# Mutating a minibinder against nuclear receptor 2C2-associated protein

The target is nuclear receptor 2C2-associated protein: MTQSLVCPDTVSRVSSVLNRNSRQFGKKHLFDQDEETCWNSDQGPSQWVSLEFPQCVQITQLQVQFQGGFSSRHSCLEGSRGGEALSKIVDFYPEDTNALQTFSIPTMEVDRLKLTFEDTTDFFGRVVIYHLRVLGEKAG

The starting design is a minibinder of 78 residues: GPVYIKSPKRLLTFIMLIAQSVPLHKERYGTSDEIIEILVKIIAKAIRASGFRVEKVLKKLAKEIPGDIFEKVKKELQ

The site on the target consists mostly of loops. It offers an acidic pair, E35 and E36, aromatic rings at F70, F123 and F124, and polar side chains including N40, Q43, Q67 and R126. The binder meets it with its first helix and the preceding loop.

All structures and binding outcomes described here come from computation, not from experiment. Each variant is made from the best design so far, called the baseline, and compared with it.

## Variant 1: L17->K and Y29->K

Two residues of the binder's first helix become lysine. L17 rests against target N40 and F70 and makes a backbone hydrogen bond to target R126, while Y29 lies against target F123.

The pair is predicted to weaken binding greatly. The binder can no longer be placed reliably, so its new contacts are unknown. Putting charges against aromatic surfaces is probably costly, though either mutation could be responsible.

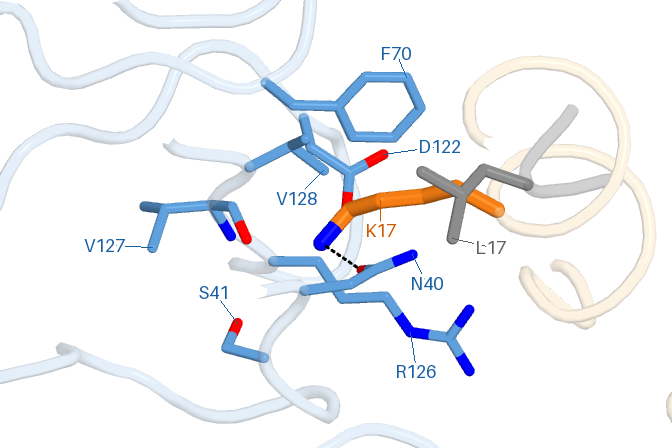
Binder L17->K, with the old side chain in gray, the new one in orange, and target residues including N40, F70 and R126 in blue. The close-ups each come from a single predicted structure, whose polar contacts are dashed; only those that persist from model to model count as bonds in the text.

## Variant 2: L17->F and R28->E

Binder L17, beside target F70, now becomes phenylalanine. Binder R28, which hydrogen-bonds to target Q43 and leans on target F124, becomes glutamate.

Predicted affinity is much lower, and no dependable arrangement of the complex emerges. The ring may be too bulky for the leucine's space, or the shorter, acidic glutamate may fail to replace the arginine's contacts.

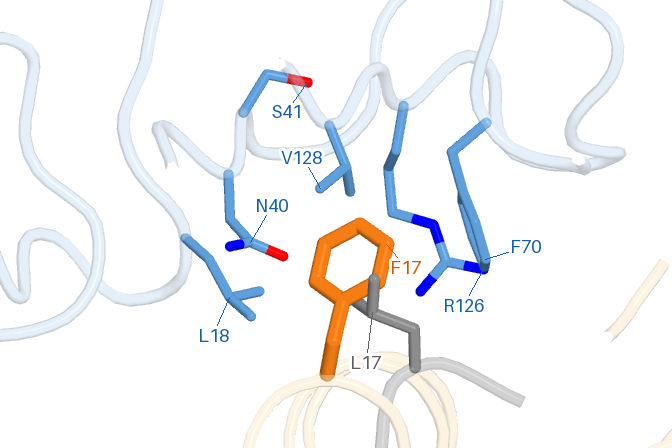
Binder L17->F among target L18, N40, F70 and R126.

## Variant 3: L24->I

Binder L24, which sits against target F124, changes to its isomer isoleucine.

The predicted effect is strongly negative, and the binder's position becomes uncertain. Since size and hydrophobicity hardly change, shape is the likely cause. Isoleucine branches at the beta carbon, next to the backbone, which restricts how it can turn within a helix.

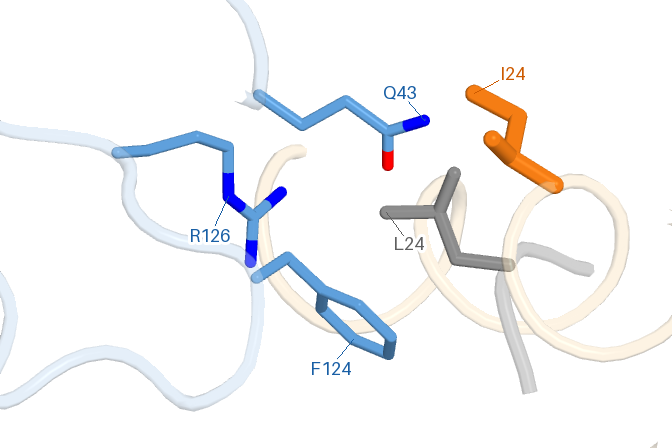
Binder L24->I beside target Q43, F124 and R126.

## Variant 4: V3->H and K9->H

In the binder's opening loop, V3 grazes target Q67, G68 and N98. Binder K9 lies against target E36 and makes a backbone hydrogen bond to it. Both become histidine.

This variant is inferior by the score. H3 brushes only target N98, while H9 still touches and hydrogen-bonds to target E36. Histidine is mostly uncharged at neutral pH, so weaker attraction to the acidic pair may contribute.

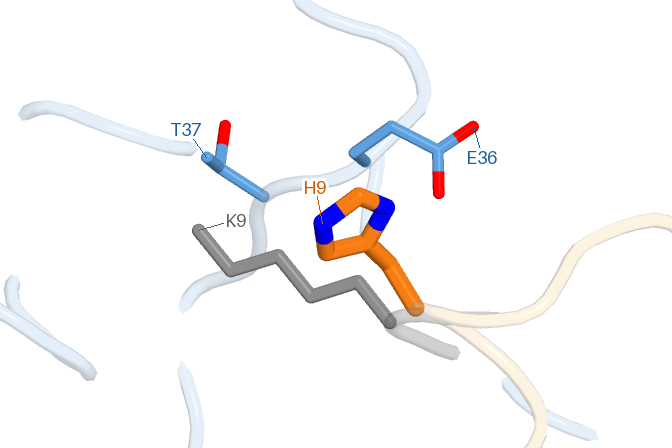
Binder K9->H next to target E36 and T37.

## Variant 5: S7->N and T13->I

Binder S7, in the loop, hydrogen-bonds to target E36 and becomes asparagine. Binder T13, in the helix, lightly contacts target C38 and N40 and becomes isoleucine.

Together they are predicted to strengthen binding, and both enter the baseline. N7 only skims target E35 and E36, I13 only skims target E36, C38 and N40, and the hydrogen bonds from binder positions 7 and 9 to E36 disappear. These contacts do not explain the gain. A more hydrophobic residue near target C38 might help, but neither mutation is tested alone.

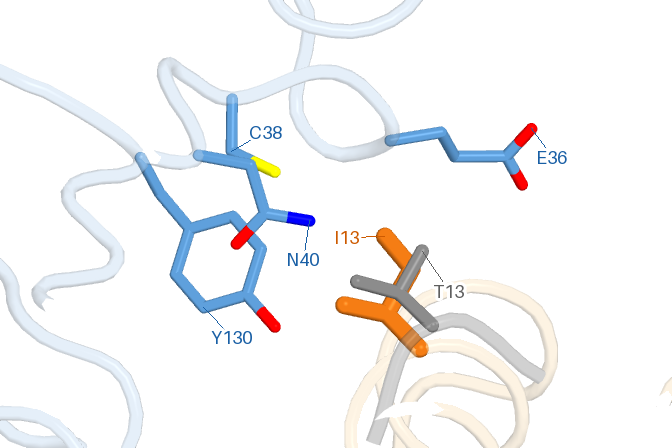
Binder T13->I near target E36, C38, N40 and Y130.

## Variant 6: S21->H and R28->P

Histidine replaces binder S21, which touches target F124 and hydrogen-bonds to target R126. Proline replaces binder R28, the partner of target Q43 and F124.

The combination is expected to hurt badly, and it yields no trustworthy model of the complex. Histidine may crowd a spot sized for serine. Proline lacks the backbone amide hydrogen that a helix uses, so it may distort the helix besides removing the arginine's contacts.

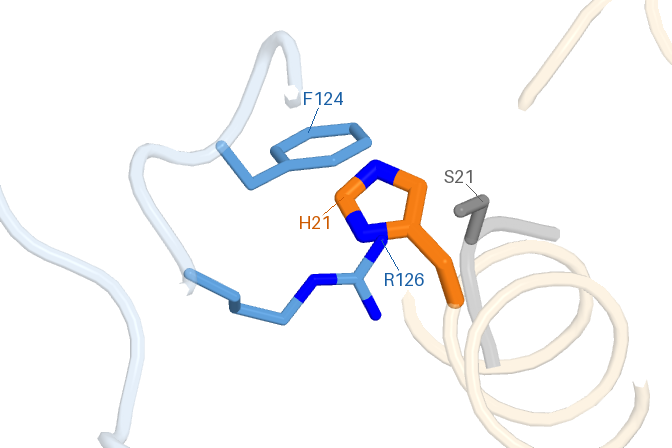
Binder S21->H near target F124 and R126, with the variant superimposed on the baseline's pose.

## Variant 7: K9->G and R10->V

Binder K9, resting on target E36, becomes glycine, and R10 becomes valine. That arginine forms a salt bridge with target E35, hydrogen-bonds to the E35 backbone and target Q65, and lies against target Y130.

Predicted affinity is far lower, with no reliable placement. The mutations remove two positive charges facing the acidic pair, which is a plausible cause. Glycine also tends to loosen helices.

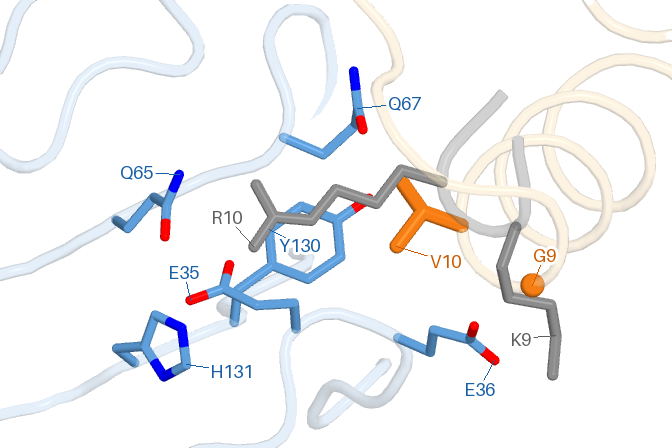
Binder K9->G and R10->V with target E35, E36, Q65 and Y130.

## Variant 8: L24->I

Isoleucine replaces binder L24 against target F124, this time in the baseline carrying N7 and I13.

The mutation is predicted to weaken binding. I24 touches both Q43 and F124 of the target, while distant binder Y4 loses its backbone hydrogen bond to target N98. The added neighbor apparently does not make up for a less suitable shape.

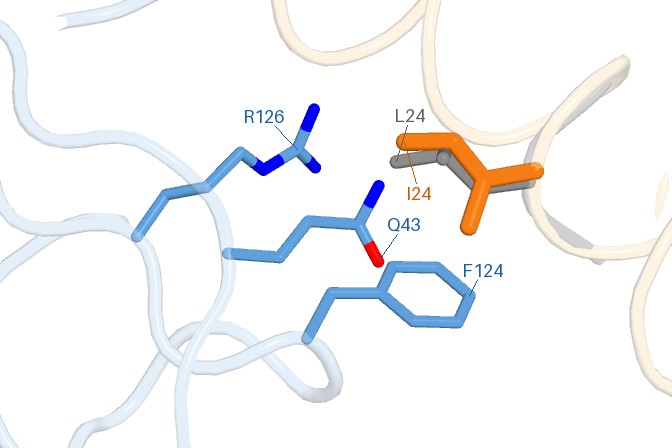
Binder L24->I with target Q43, F124 and R126.

## Variant 9: I5->Y and L17->K

Binder I5, a loop residue lying on target Q67, becomes tyrosine. Binder L17, against target F70, becomes lysine.

The variant is far inferior by the score, and how it would sit on the target is unclear. It shares K17 with variant 1, which casts suspicion on a charge beside target F70 without clearing the tyrosine.

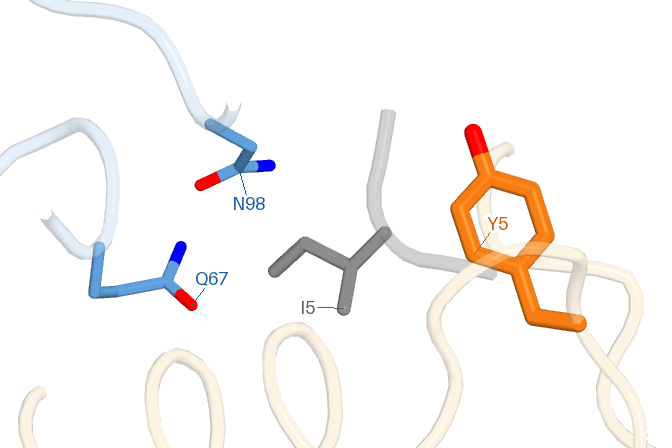
Binder I5->Y near target Q67 and N98, with the variant overlaid on the baseline's pose.

## Variant 10: N7->H

Binder N7, in glancing contact with target E35 and E36, becomes histidine.

The predicted effect is negative. Yet H7 settles against target E35 and hydrogen-bonds to E36, and binder K9 regains its backbone bond to E36. Binder Y4 trades its backbone bond to target N98 for a hydrogen bond to target Q67. The contacts leave the decline unexplained, although exposed hydrogen bonds often add little because they replace bonds to water.

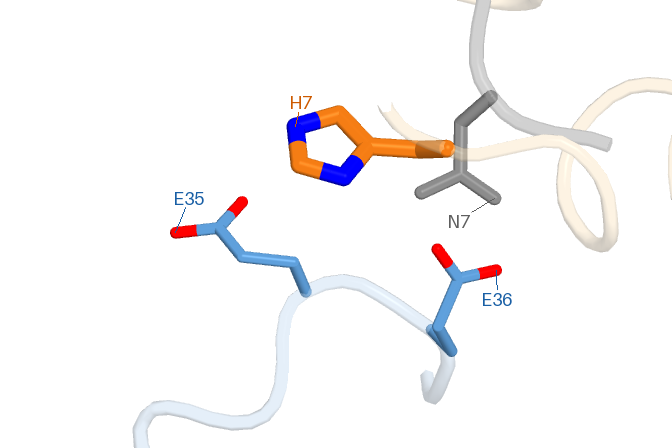
Binder N7->H beside target E35 and E36.

## Variant 11: L17->D

Aspartate replaces binder L17, which contacts target F70 and makes a backbone hydrogen bond to target R126.

This single mutation is expected to hurt severely, and the binder finds no convincing position. Here the loss can be assigned to position 17 alone. A short, charged side chain probably cannot cover target F70 as leucine does, and the nearby positive R126 does not appear to compensate.

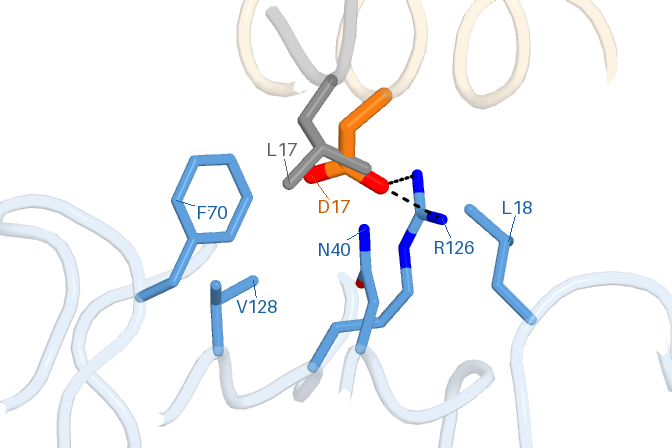
Binder L17->D among target N40, F70, R126 and V128.

## Variant 12: L17->K and I18->L

Binder L17 and I18 both press against target F70. They become lysine and leucine, respectively.

Predicted affinity is much lower, and the bound arrangement is unresolved. I18->L is chemically mild but is not isolated here. Given the result with aspartate, the charge at position 17 is the likelier cause.

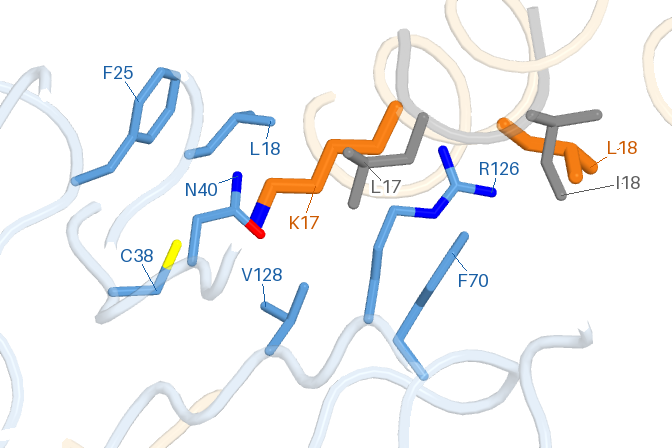
Binder L17->K and I18->L near target N40, F70 and R126, with the variant superimposed on the baseline's pose.

## Variant 13: Y4->F

Binder Y4, which has a backbone hydrogen bond to target N98, loses its hydroxyl group to become phenylalanine.

Predicted binding is essentially unchanged, and the baseline keeps tyrosine. F4 makes only faint contact with target N98, suggesting that neither the hydroxyl nor that backbone bond contributes much.

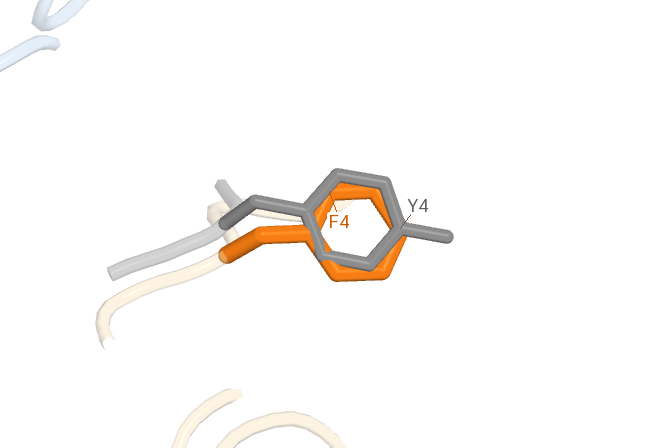
Binder Y4->F, with no target residue near enough to be drawn.

## Variant 14: L24->T

Binder L24, against target F124, becomes the smaller and more polar threonine.

The mutation is predicted to weaken binding sharply. T24 still reaches target F124, while binder Y4 loses its backbone bond to target N98. Threonine shares isoleucine's beta branching and offers less nonpolar surface, so it probably suits both the helix and the aromatic partner poorly.

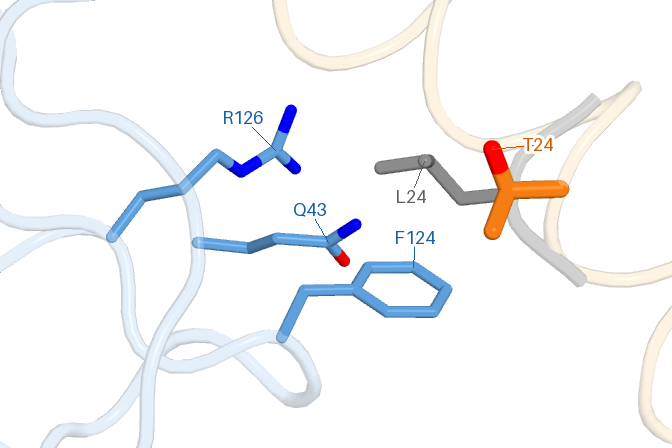
Binder L24->T beside target Q43, F124 and R126.

## Variant 15: I5->Y and R10->D

Tyrosine replaces binder I5 on target Q67. Aspartate replaces binder R10, which engages target E35, Q65 and Y130.

The predicted effect is strongly negative, leaving no credible pose to inspect. Aspartate would likely be repelled by target E35 and is too short to span the arginine's partners. However, I5->Y appears only in variants that fare badly, so it may share the blame.

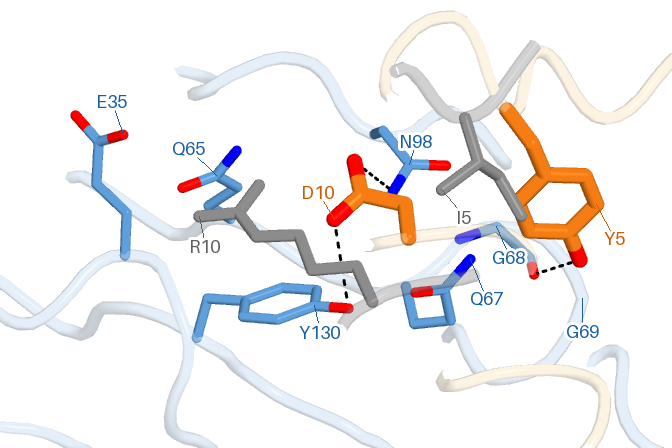
Binder R10->D and I5->Y with target E35, Q65, Q67 and Y130.

## Variant 16: H25->F

Binder H25, in the first helix, has only marginal contact with target F124. It becomes phenylalanine.

Predicted affinity is much higher, and the mutation joins N7 and I13 in the baseline. The new ring nestles against both F123 and F124 of the target. Binder L24 now reaches target Q43, and binder P2 gains contact with target G68 and a backbone hydrogen bond to target Q67, while binder S21 loses contact with F124. A larger, nonpolar ring probably covers the two target rings better than polar histidine does.

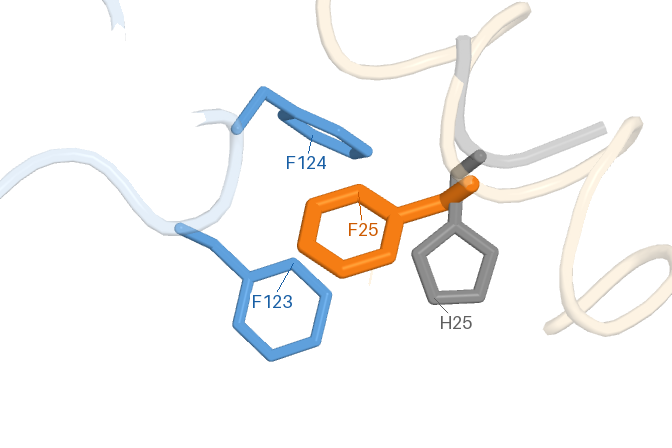
Binder H25->F next to target F123 and F124.

## Variant 17: I42->E

Binder I42 lies in the second helix and has no consistent contact with the target. It becomes glutamate.

This variant is far inferior by the score. E42 does not engage the target either, but binder P2 loses its contacts with target Q67 and G68. The effect is presumably indirect: isoleucine may support the binder's fold in a way that a charged residue cannot.

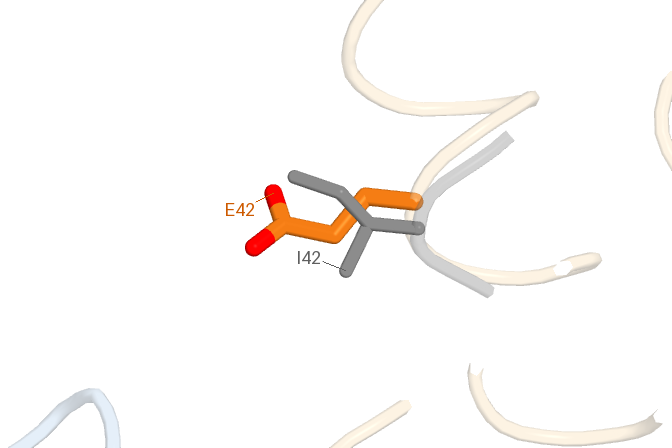
Binder I42->E, with no target residue close enough to appear.

## Variant 18: L24->I

Binder L24, now touching target Q43 and F124 alongside the binder's new phenylalanine, becomes isoleucine.

The mutation is expected to hurt, so leucine stays. I24 keeps both partners and binder L17 gains contact with target N40, so the contacts offer no clear explanation. The same direction in three backgrounds supports a preference for leucine's shape.

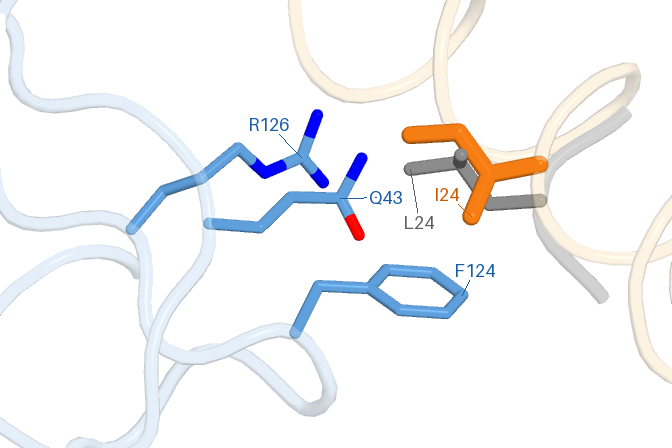
Binder L24->I near target Q43, F124 and R126.

## The resulting design

The best design is variant 16, which carries S7->N, T13->I and H25->F and has much higher predicted affinity than the start. Its interface is modelled with confidence, and in that model binder I13 rests on target C38 and binder K9 forms a salt bridge with target E36.

Its sequence is: GPVYIKNPKRLLIFIMLIAQSVPLFKERYGTSDEIIEILVKIIAKAIRASGFRVEKVLKKLAKEIPGDIFEKVKKELQ

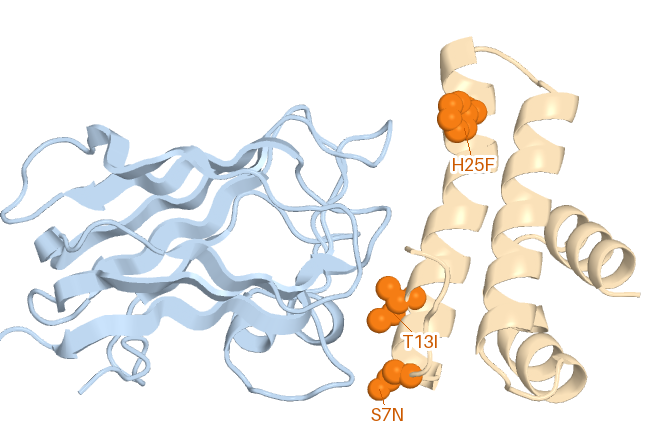
The final complex, with the target in pale blue, the binder in pale orange, and side chains that differ from the start as orange spheres.

## What this target wants from a binder

The predictions favor a helix that covers the target's aromatic residues with well-fitted nonpolar side chains. At target F123 and F124, that means phenylalanine at binder position 25, the clearest single gain, and leucine at 24, with binder R28 and Y29 alongside. At target F70, it means leucine at 17, accompanied by binder F14 and I18.

Around these patches, the favored design keeps positive residues at binder positions 9 and 10 opposite target E36 and E35, and a small hydrogen-bonding serine at 21 opposite target R126. It also pairs asparagine at 7 with isoleucine at 13. These preferences rest mainly on double mutations, so individual contributions are less certain.

The predictions argue against charge at binder position 17, beta-branched residues at 24, histidine at 7, and glutamate at 42, even though that position lacks steady target contact. More tentatively, they disfavor a bulky ring at 17 or 21, proline or glutamate at 28, and loss of the positive charges at 9 and 10.